# An antibody Fv against an archaeal HEPN domain

The surface this antibody covers on its target, a HEPN domain-containing protein from Archaea, has two parts. One is a helix that mixes acidic and hydrophobic side chains. The other is a neighboring stretch of loop and strand with exposed tyrosines.

Target: MVRSYVKVYGPPVLKAIKALEGVAVEMSKAVDLKFSHKCIPFPRHLQSDTRDFEQYLQNMKRTYVDCYEPVKIISEATQMLGEHDFFFEWSEEPSLEQLETLIEKIDDALKSLGCYYTITTK

Starting Fv: VH: QVQLVQSGAEVKKPGASVKVSCKAFGYTSTPYVIHWVRQAPGQGLEWVGWIRFYRGKTNYAQKFQGRVTMTRDTSISTAYMELSRLRSDDTAVYYCARPEIGPQRMEIWGQGTMVTVSS VL: DIQMTQSPSSVSASVGDRVTIACRASESVYLFLNWYQQRPGKAPQLLIYAASILQSGVPSRFSGSGSGTDFTLTINSLQPEDFATYYCQQTFSSPDTFGGGTKLEIK

This is the structural model for those sequences.
Amino acid sequence: MVRSYVKVYGPPVLKAIKALEGVAVEMSKAVDLKFSHKCIPFPRHLQSDTRDFEQYLQNMKRTYVDCYEPVKIISEATQMLGEHDFFFEWSEEPSLEQLETLIEKIDDALKSLGCYYTITTK
Amino acid sequence: QVQLVQSGAEVKKPGASVKVSCKAFGYTSTPYVIHWVRQAPGQGLEWVGWIRFYRGKTNYAQKFQGRVTMTRDTSISTAYMELSRLRSDDTAVYYCARPEIGPQRMEIWGQGTMVTVSS
Amino acid sequence: DIQMTQSPSSVSASVGDRVTIACRASESVYLFLNWYQQRPGKAPQLLIYAASILQSGVPSRFSGSGSGTDFTLTINSLQPEDFATYYCQQTFSSPDTFGGGTKLEIK
């Protein structure tokens, strides 16, 4: 698995994470890409709280017009976040052009919020 | 690890064009933007623009719009900046620079290319 | 365009001194503020990004602070290699403008 890890700096962090969800949904239309982040109510040690996760999925469906199946694009590897806030998970090793497309979309989504970020693909 | 090596110094007459190259050496698994920054003798740094190396999208400072063209050749890992209708106040060292981690900072710099515009 | 104003334009200091350099943006650049060091005859080198985060390999005597419009670079206990010109840069709004520079000289 190859993951693109994002760390966000400064407020508003929650809006930035929501914007990155939107980027992941848009990217998933063209490539097999999953995501996870620190605000998903389904962390590994809280898996017994499925009601909060189901509510989160419903909110994602309402937020994104295309009504994707959010559960299919959320990575099960949330524990791999470490110190990062968000990751994109590639099913196949991405090309440099695909990575550049992702970065363009992240730039567009986060700069309008005044959010600085770093990204590392590994 | 990654190095940027620029083409050699150029002397041009007013009204001419110059094309500076910036070749990347070393392996990278991260896409990058090439920034161009210039510095007139004894002066500060001035941003010229950037090009996204793989998709080719450009963004130029308004001051240079219409006179600058940035291109790249991905097969030889080289970016180019061409400045036309040169004037004496275009005399400067021209740097290319790129990020290594994160798209919004200039971590790696070329050695600079002196362009002298004189009659 | 966002104007970046550095002060002072030059400063004379001795090895071991503490120096503070200010950078002010004409409008908010949030955390989109970098600091560069340029030694004579050399290309600039990144010191600090996101206003306060040290680039890998930069000594801990360098620190940055601020957000929005007012930013500060501080050098604690100056070393001989620190005598250079320092530039701030905003990357929030195109063009990615630099400050006018602060020349740090030994005296």
């Amino acid at each position: 698995m190859v993951r693109s890890y994002v760390k966000v700096y400064g407020p508003p962090v929650l809006k930035a994470i929501k914007a990155l969800e939107g980027v992941a949904v848009e990217m998933s239309k063209a490539v097999d890409l999953k995501f996870s982040h620190k605000c998903i109510p389904f962390p590994r040690h809280l898996q017994s709280d499925t009601r909060d996760f189901e509510q989160y999925l419903q909110n994602m469906k309402r937020t994104y017009v295309d009504c994707y199946e959010p559960v299919k694009i959320i990575s099960e590897a949330t524990q791999m976040l470490g110190e990062h806030d968000f990751f994109f998970e590639w099913s196949e090793e991405p090309s440099l052009e695909q990575l550049e497309t992702l970065i363009e979309k992240i730039d567009d989504a986060l700069k309008s919020l005044g959010c600085y970020y770093t990204i590392t693909t590994k | 690890q990654v190095q940027l090596v620029q083409s050699g110094a150029e002397v041009k007459k007013p009204g001419a064009s110059v094309k500076v190259s910036c070749k990347a050496f070393g392996y990278t698994s991260t896409p990058y933007v090439i920034h161009w920054v210039r510095q007139a003798p004894g002066q500060g740094l001035e941003w010229v623009g950037w090009i996204r190396f793989y998709r080719g999208k450009t963004n130029y400072a308004q001051k240079f719009q219409g006179r600058v063209t940035m291109t790249r050749d991905t097969s030889i890992s080289t970016a180019y900046m061409e400045l036309s209708r040169l004037r004496s106040d275009d005399t400067a060292v021209y740097y290319c620079a790129r990020p290594e981690i994160g798209p919004q900072r200039m971590e790696i710099w070329g050695q600079g290319t002196m362009v002298t515009v004189s009659s | 365009d966002i104007q970046m104003t550095q002060s002072p334009s030059s400063v004379s200091a001795s090895v071991g001194d503490r120096v503070t350099i200010a950078c002010r943006a004409s409008e908010s650049v949030y955390l989109f503020l970098n600091w560069y060091q340029q030694r004579p005859g050399k290309a600039p080198q990144l010191l600090i990004y996101a206003a306060s985060i040290l680039q890998s390999g930069v000594p801990s005597r360098f620190s940055g602070s601020g957000s929005g419009t007012d930013f500060t670079l501080t050098i604690n206990s100056l070393q001989p290699e620190d005598f250079a010109t320092y530039y701030c840069q905003q990357t929030f709004s195109s063009p990615d403008t630099f400050g006018g520079g602060t020349k740090l000289e030994i005296k």

Numbering runs sequentially along each chain and follows no antibody scheme. Antibody residues are marked VH or VL, and numbered residues without a chain label belong to the target. Every structure and outcome here comes from computation, and none has been checked by experiment.

Initially, CDR-H1 and CDR-H2 lie along the target helix around Glu100 and Glu104, CDR-H3 reaches Tyr116 and Tyr117, and VL covers Tyr9, Lys111 and Gly114 through Tyr116. Each candidate is made from and compared with the reference, meaning the best design so far.

## 1. VH p.Arg52Tyr

The CDR-H2 replacement VH p.Arg52Tyr is predicted to destabilize the complex severely. The arginine rests against target Glu100 and forms salt bridges with Glu104 and Asp107. The candidate cannot be placed reliably, so its contacts are unknown, but losing a positive charge beside this acidic patch is a likely cause. The starting design remains the reference.

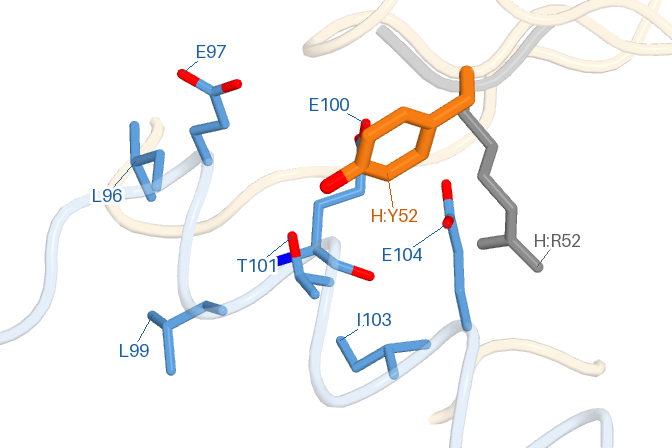
VH p.Arg52Tyr is overlaid on the earlier pose, with the old side chain gray, the new one orange and target residues, including Glu100 and Glu104, blue. In every panel, a dashed line is a polar contact in that particular model; the text counts only contacts that most of the models share.

## 2. VH p.Arg55Asn

With VH p.Arg55Asn, computed binding holds steady, and the reference stays. The arginine touches target Glu97, hydrogen-bonds to Thr101 and pairs with Glu104. Asparagine keeps the backbone hydrogen bond to Glu100 and offers Glu104 a neutral hydrogen bond, which apparently suffices. Two arginines in one loop need not matter equally.

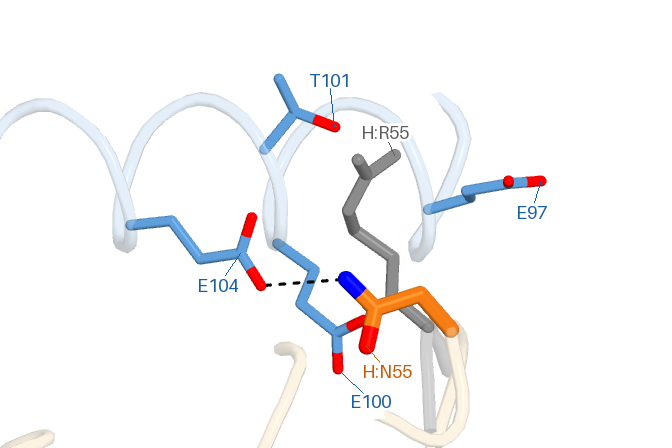
VH p.Arg55Asn is shown with target Glu97, Glu100, Thr101 and Glu104.

## 3. VH p.Pro31Met

VH p.Pro31Met, in CDR-H1, leaves predicted affinity about the same and is not kept. Proline sits against target Leu99, Glu100 and Ile103, whereas methionine finds no lasting partner. Neighboring VH Tyr32 now leans on Glu100 and Ile103, which may offset the loss.

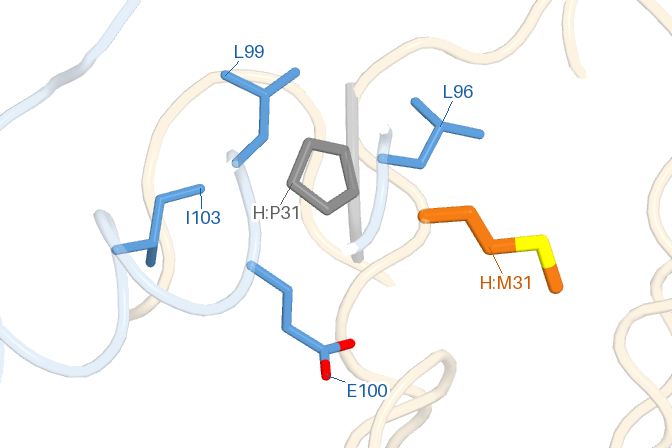
VH p.Pro31Met appears beside target Leu96, Leu99, Glu100 and Ile103.

## 4. VH p.Gln104His

After VH p.Gln104His, in CDR-H3, predicted affinity increases. Histidine preserves glutamine's packing against target Tyr116 and Tyr117, adds contact with Lys111 and hydrogen-bonds to Asp107. Its flat, polar ring seems to link helix and strand well enough to outweigh the loss of the salt bridge from VH Arg52 to Asp107. This candidate becomes the reference.

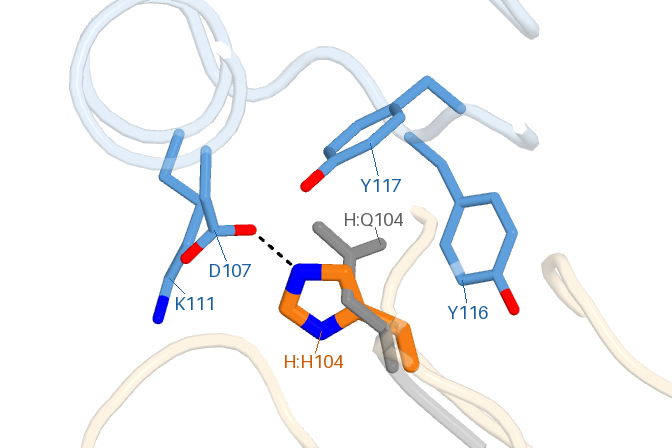
VH p.Gln104His is drawn among target Asp107, Lys111, Tyr116 and Tyr117.

## 5. Four replacements across the VH loops

Together, VH p.Pro31Val, p.Tyr54Phe, p.Ile101Asn and p.His104Thr send computed binding down, and none is carried forward from this candidate. Threonine loses all the histidine's contacts, while valine gives up target Ile103 and asparagine Thr118. Phenylalanine retains only Leu96, and the backbone hydrogen bonds from VH positions 53 and 54 to Glu100 disappear. The blame cannot be assigned to any one replacement.

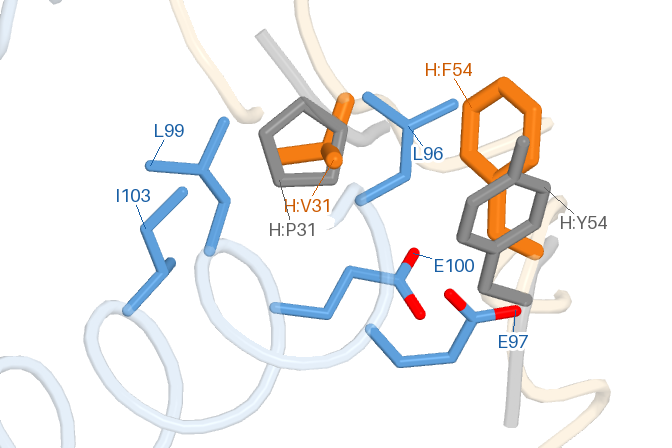
VH p.Pro31Val and p.Tyr54Phe are shown with target Leu96, Glu97, Leu99, Glu100 and Ile103.

## 6. VL p.Tyr30Gly

VL p.Tyr30Gly, in CDR-L1, is predicted to destabilize the complex, so the reference stands. The tyrosine covers target Gly114, which the new glycine only grazes. Removing the ring probably costs buried surface and may also loosen the antibody loop.

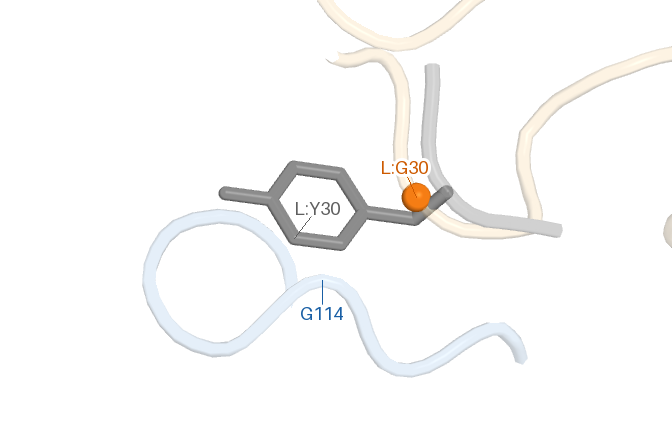
VL p.Tyr30Gly is shown opposite target Gly114.

## 7. VL p.Phe32Val

With VL p.Phe32Val, predicted affinity decreases. Phenylalanine spans target Lys111, Gly114, Cys115 and Tyr116, but the smaller valine reaches only Gly114 and Tyr116. VH His104 and VL Phe92 also let go of Lys111, despite new contacts elsewhere. The ring appears to help organize this corner of the interface, and it stays.

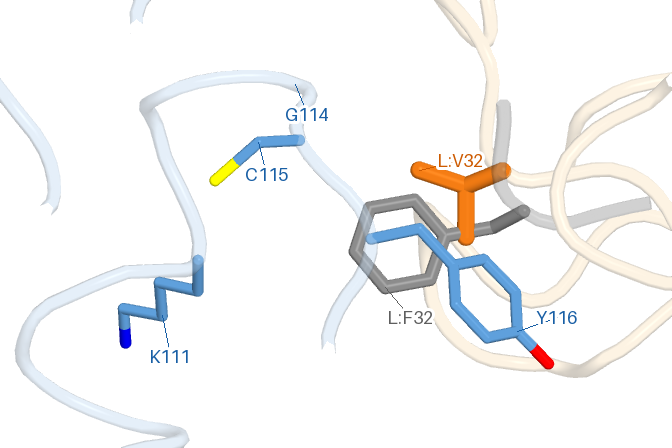
VL p.Phe32Val appears with target Lys111, Gly114, Cys115 and Tyr116.

## 8. One VH and three VL replacements

Combining VH p.Ser29Leu with VL p.Leu31Asp, p.Tyr49Arg and p.Phe92Met drives computed binding far down, and the set is dropped. In the reference, the serine is peripheral, while the three VL residues meet target Tyr9, Tyr116 and Lys111, respectively. No trustworthy pose emerges for the candidate. Putting charges where uncharged side chains lie against tyrosines may be costly, but the effects cannot be separated.

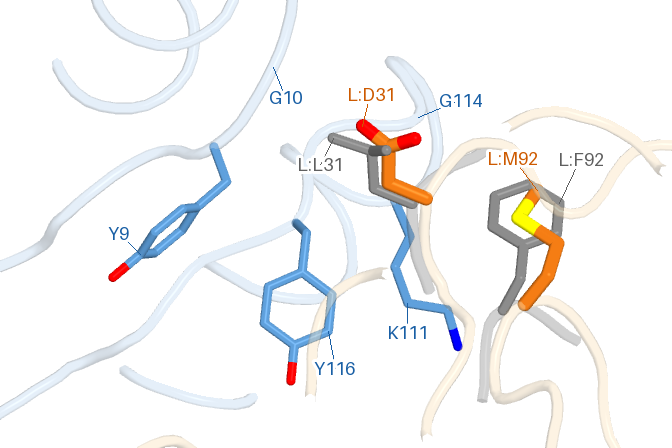
VL p.Phe92Met and p.Leu31Asp are overlaid on the earlier pose near target Tyr9, Lys111, Gly114 and Tyr116.

## 9. VH p.Arg105Ile

VH p.Arg105Ile makes no appreciable difference to predicted affinity and is not adopted. Arginine only brushes target Tyr116 and Thr118, whereas isoleucine settles against Tyr116. VH Tyr32 also gains contacts with Ile103 and Ile119, and VH Arg55 pairs with Glu100. The contacts do not explain why these gains bring no benefit.

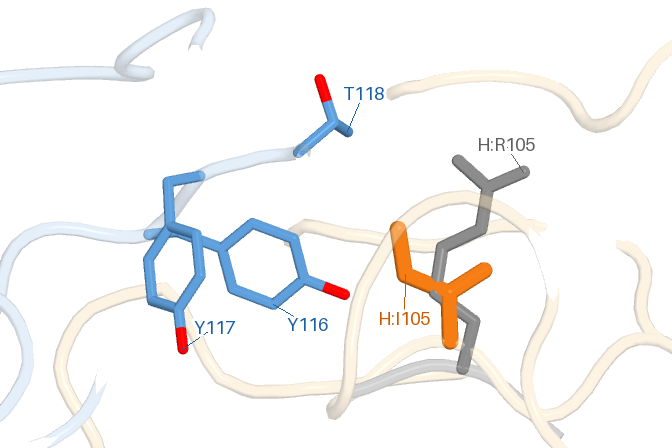
VH p.Arg105Ile is drawn beside target Tyr116, Tyr117 and Thr118.

## 10. VH p.Thr30Trp

For VH p.Thr30Trp, computed binding is essentially level, leaving the reference in place. Threonine scarcely reaches the target, while tryptophan lies against Leu96, Leu99 and Thr121. However, VH Pro31 loses Ile103, so the bulky ring may just trade one patch of packing for another.

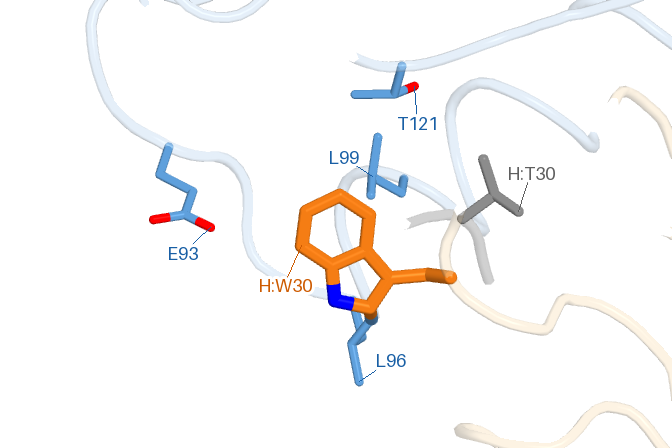
VH p.Thr30Trp is shown with target Glu93, Leu96, Leu99 and Thr121.

## 11. Replacements at VH 32, 52, 54 and 101

The combination of VH p.Tyr32Asn, p.Arg52Leu, p.Tyr54Lys and p.Ile101Leu is predicted to destabilize the complex greatly and is set aside. The first three original residues all meet target Glu100 to some degree, and the isoleucine touches Thr118. The new pose is too uncertain to interpret. Candidate 1 makes the loss of VH Arg52 a plausible contributor, though it is not isolated here.

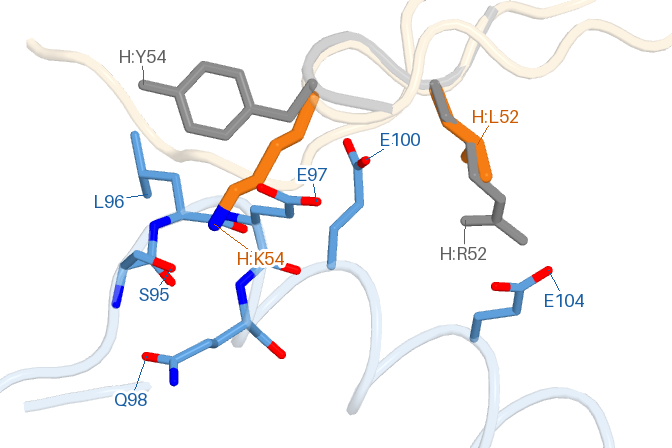
VH p.Arg52Leu and p.Tyr54Lys are overlaid on the earlier pose by target Leu96, Glu97, Glu100 and Glu104.

## 12. Replacements at VH 102 and 105, VL 32 and 49

When VH p.Gly102Phe and p.Arg105Lys join VL p.Phe32Tyr and p.Tyr49Ile, predicted affinity decreases sharply. The new phenylalanine reaches target Ile119 and Thr120, and the lysine has no steady partner. The tyrosine loses Gly114 but hydrogen-bonds to the Cys115 backbone, while the isoleucine keeps Tyr116. Other CDR-H3 residues lose packing on target Ile103, Tyr116 and Thr118, perhaps because a ring in place of glycine reshapes the loop. Any of the four could contribute, and the reference is unchanged.

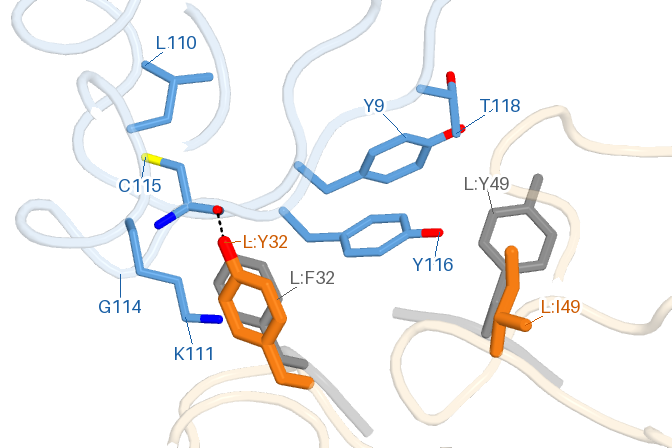
VL p.Phe32Tyr and p.Tyr49Ile appear with target residues including Lys111, Gly114, Cys115 and Tyr116.

## 13. Replacements at VH 55 and 104, VL 32 and 34

With VH p.Arg55Tyr and p.His104Asn plus VL p.Phe32Asn and p.Asn34Thr, computed binding goes down steeply. VH Tyr55 touches target Glu104 without a salt bridge, and VH Asn104 merely skims Tyr116. VL Asn32 exchanges broad packing for a hydrogen bond to the Gly114 backbone, and VL Thr34 loses a marginal contact. The combined retreat from Lys111 and Tyr116 is a reasonable explanation. The candidate is discarded.

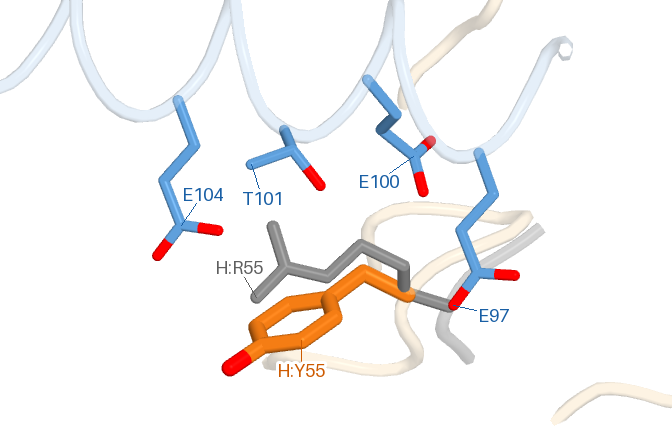
VH p.Arg55Tyr is drawn with target Glu97, Glu100, Thr101 and Glu104.

## 14. VH p.Ile101Asn

On its own, VH p.Ile101Asn is predicted to stabilize the complex, giving a new reference. Isoleucine simply rests on target Thr118. Asparagine hydrogen-bonds to Thr120, and its backbone pairs with that of Ile119. This polar attachment to the strand seems to outweigh the lost backbone bonds from VH Phe53 and VH Tyr54 to Glu100. The same replacement makes no steady contact in candidate 5, so a losing combination can hide a useful member.

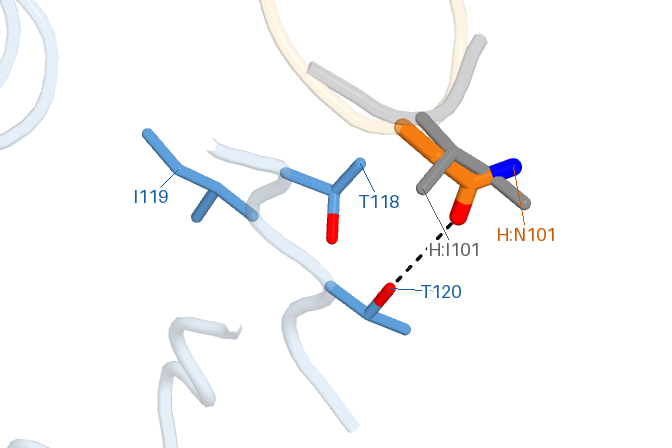
VH p.Ile101Asn is shown alongside target Thr118, Ile119 and Thr120.

## 15. Replacements at VH 99 and 104, VL 30 and 96

Given VH p.Pro99Ala and p.His104Asn with VL p.Tyr30His and p.Asp96Phe, computed binding goes up, and all four enter the reference. VH Asn104 keeps only target Tyr116, and VL His30 still covers Gly114. VH position 99 and VL position 96 have no steady target contact before or after.

The two backbone bonds to Glu100 return, and VH Arg52 switches its salt bridge from Glu104 to Asp107. Meanwhile, VH Asn101 loses its bond to Thr120 and VH Gly102 its bond to Ile119. These mixed changes do not clearly explain the gain, which may reflect how the loops are seated.

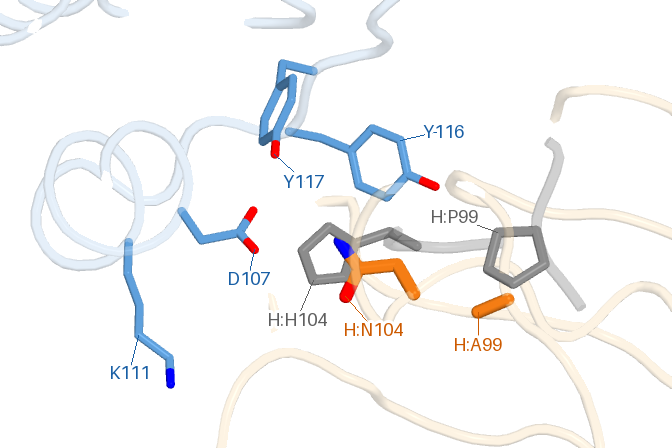
VH p.His104Asn and p.Pro99Ala appear with target Asp107, Lys111, Tyr116 and Tyr117.

## 16. VH p.Arg55Thr

VH p.Arg55Thr leaves predicted affinity roughly where it is, so arginine stays. Threonine gives up target Thr101 and the Glu104 salt bridge, but keeps the backbone bond to Glu100 and adds another hydrogen bond to it. As in candidate 2, a small polar residue seems adequate here.

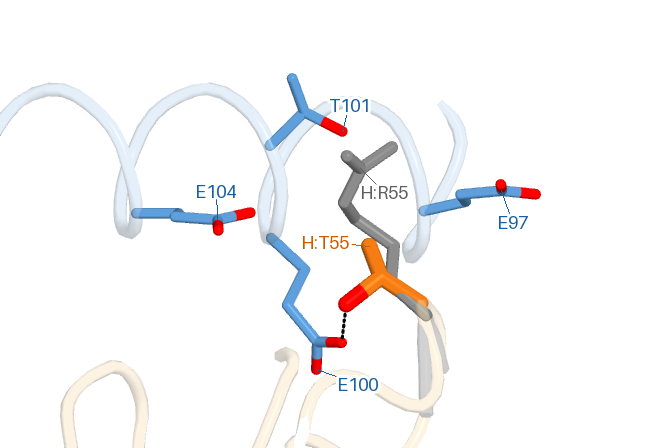
VH p.Arg55Thr is shown with target Glu97, Glu100, Thr101 and Glu104.

## What the target wants from a binder

Candidate 15 is the best overall, with computed binding far above that of the start. It carries VH p.Pro99Ala, p.Ile101Asn and p.Gln104Asn, and VL p.Tyr30His and p.Asp96Phe.

Final Fv: VH: QVQLVQSGAEVKKPGASVKVSCKAFGYTSTPYVIHWVRQAPGQGLEWVGWIRFYRGKTNYAQKFQGRVTMTRDTSISTAYMELSRLRSDDTAVYYCARAENGPNRMEIWGQGTMVTVSS VL: DIQMTQSPSSVSASVGDRVTIACRASESVHLFLNWYQQRPGKAPQLLIYAASILQSGVPSRFSGSGSGTDFTLTINSLQPEDFATYYCQQTFSSPFTFGGGTKLEIK

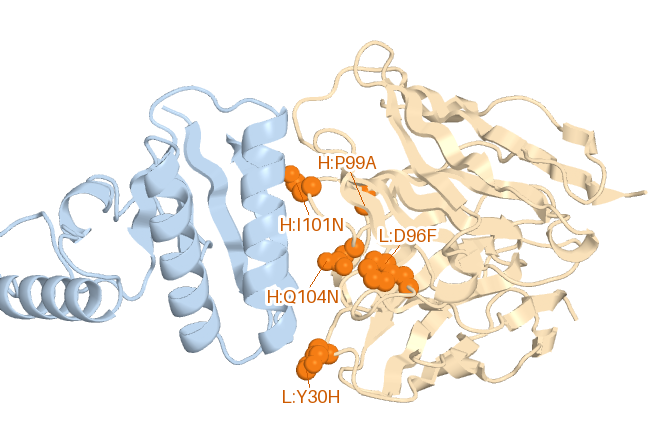
The whole final complex shows the target in pale blue and the Fv in pale orange, with side chains that differ from the start as orange spheres.

On the acidic helix, the predictions favor arginine at VH 52, within reach of target Glu104 or Asp107. In the final model, VH Lys57 also pairs with Glu104, and the backbone of VH 53 to 55 holds Glu100. Along the target strand, they favor asparagine at VH 101, hydrogen-bonding to Ile119. At VH 104, histidine is favored over glutamine, while asparagine is supported only in the final combination.

Around target Gly114 and Tyr116, the models prefer rings: phenylalanine at VL 32, and tyrosine or histidine at VL 30. VH 30, 31, 55 and 105 tolerate the single replacements tried, without gain.

The predictions argue against removing VH Arg52 or shrinking the CDR-L1 rings to valine or glycine. More tentatively, since the evidence comes from combinations, they also discourage charges at VL 31 and 49 and bulk at VH 102.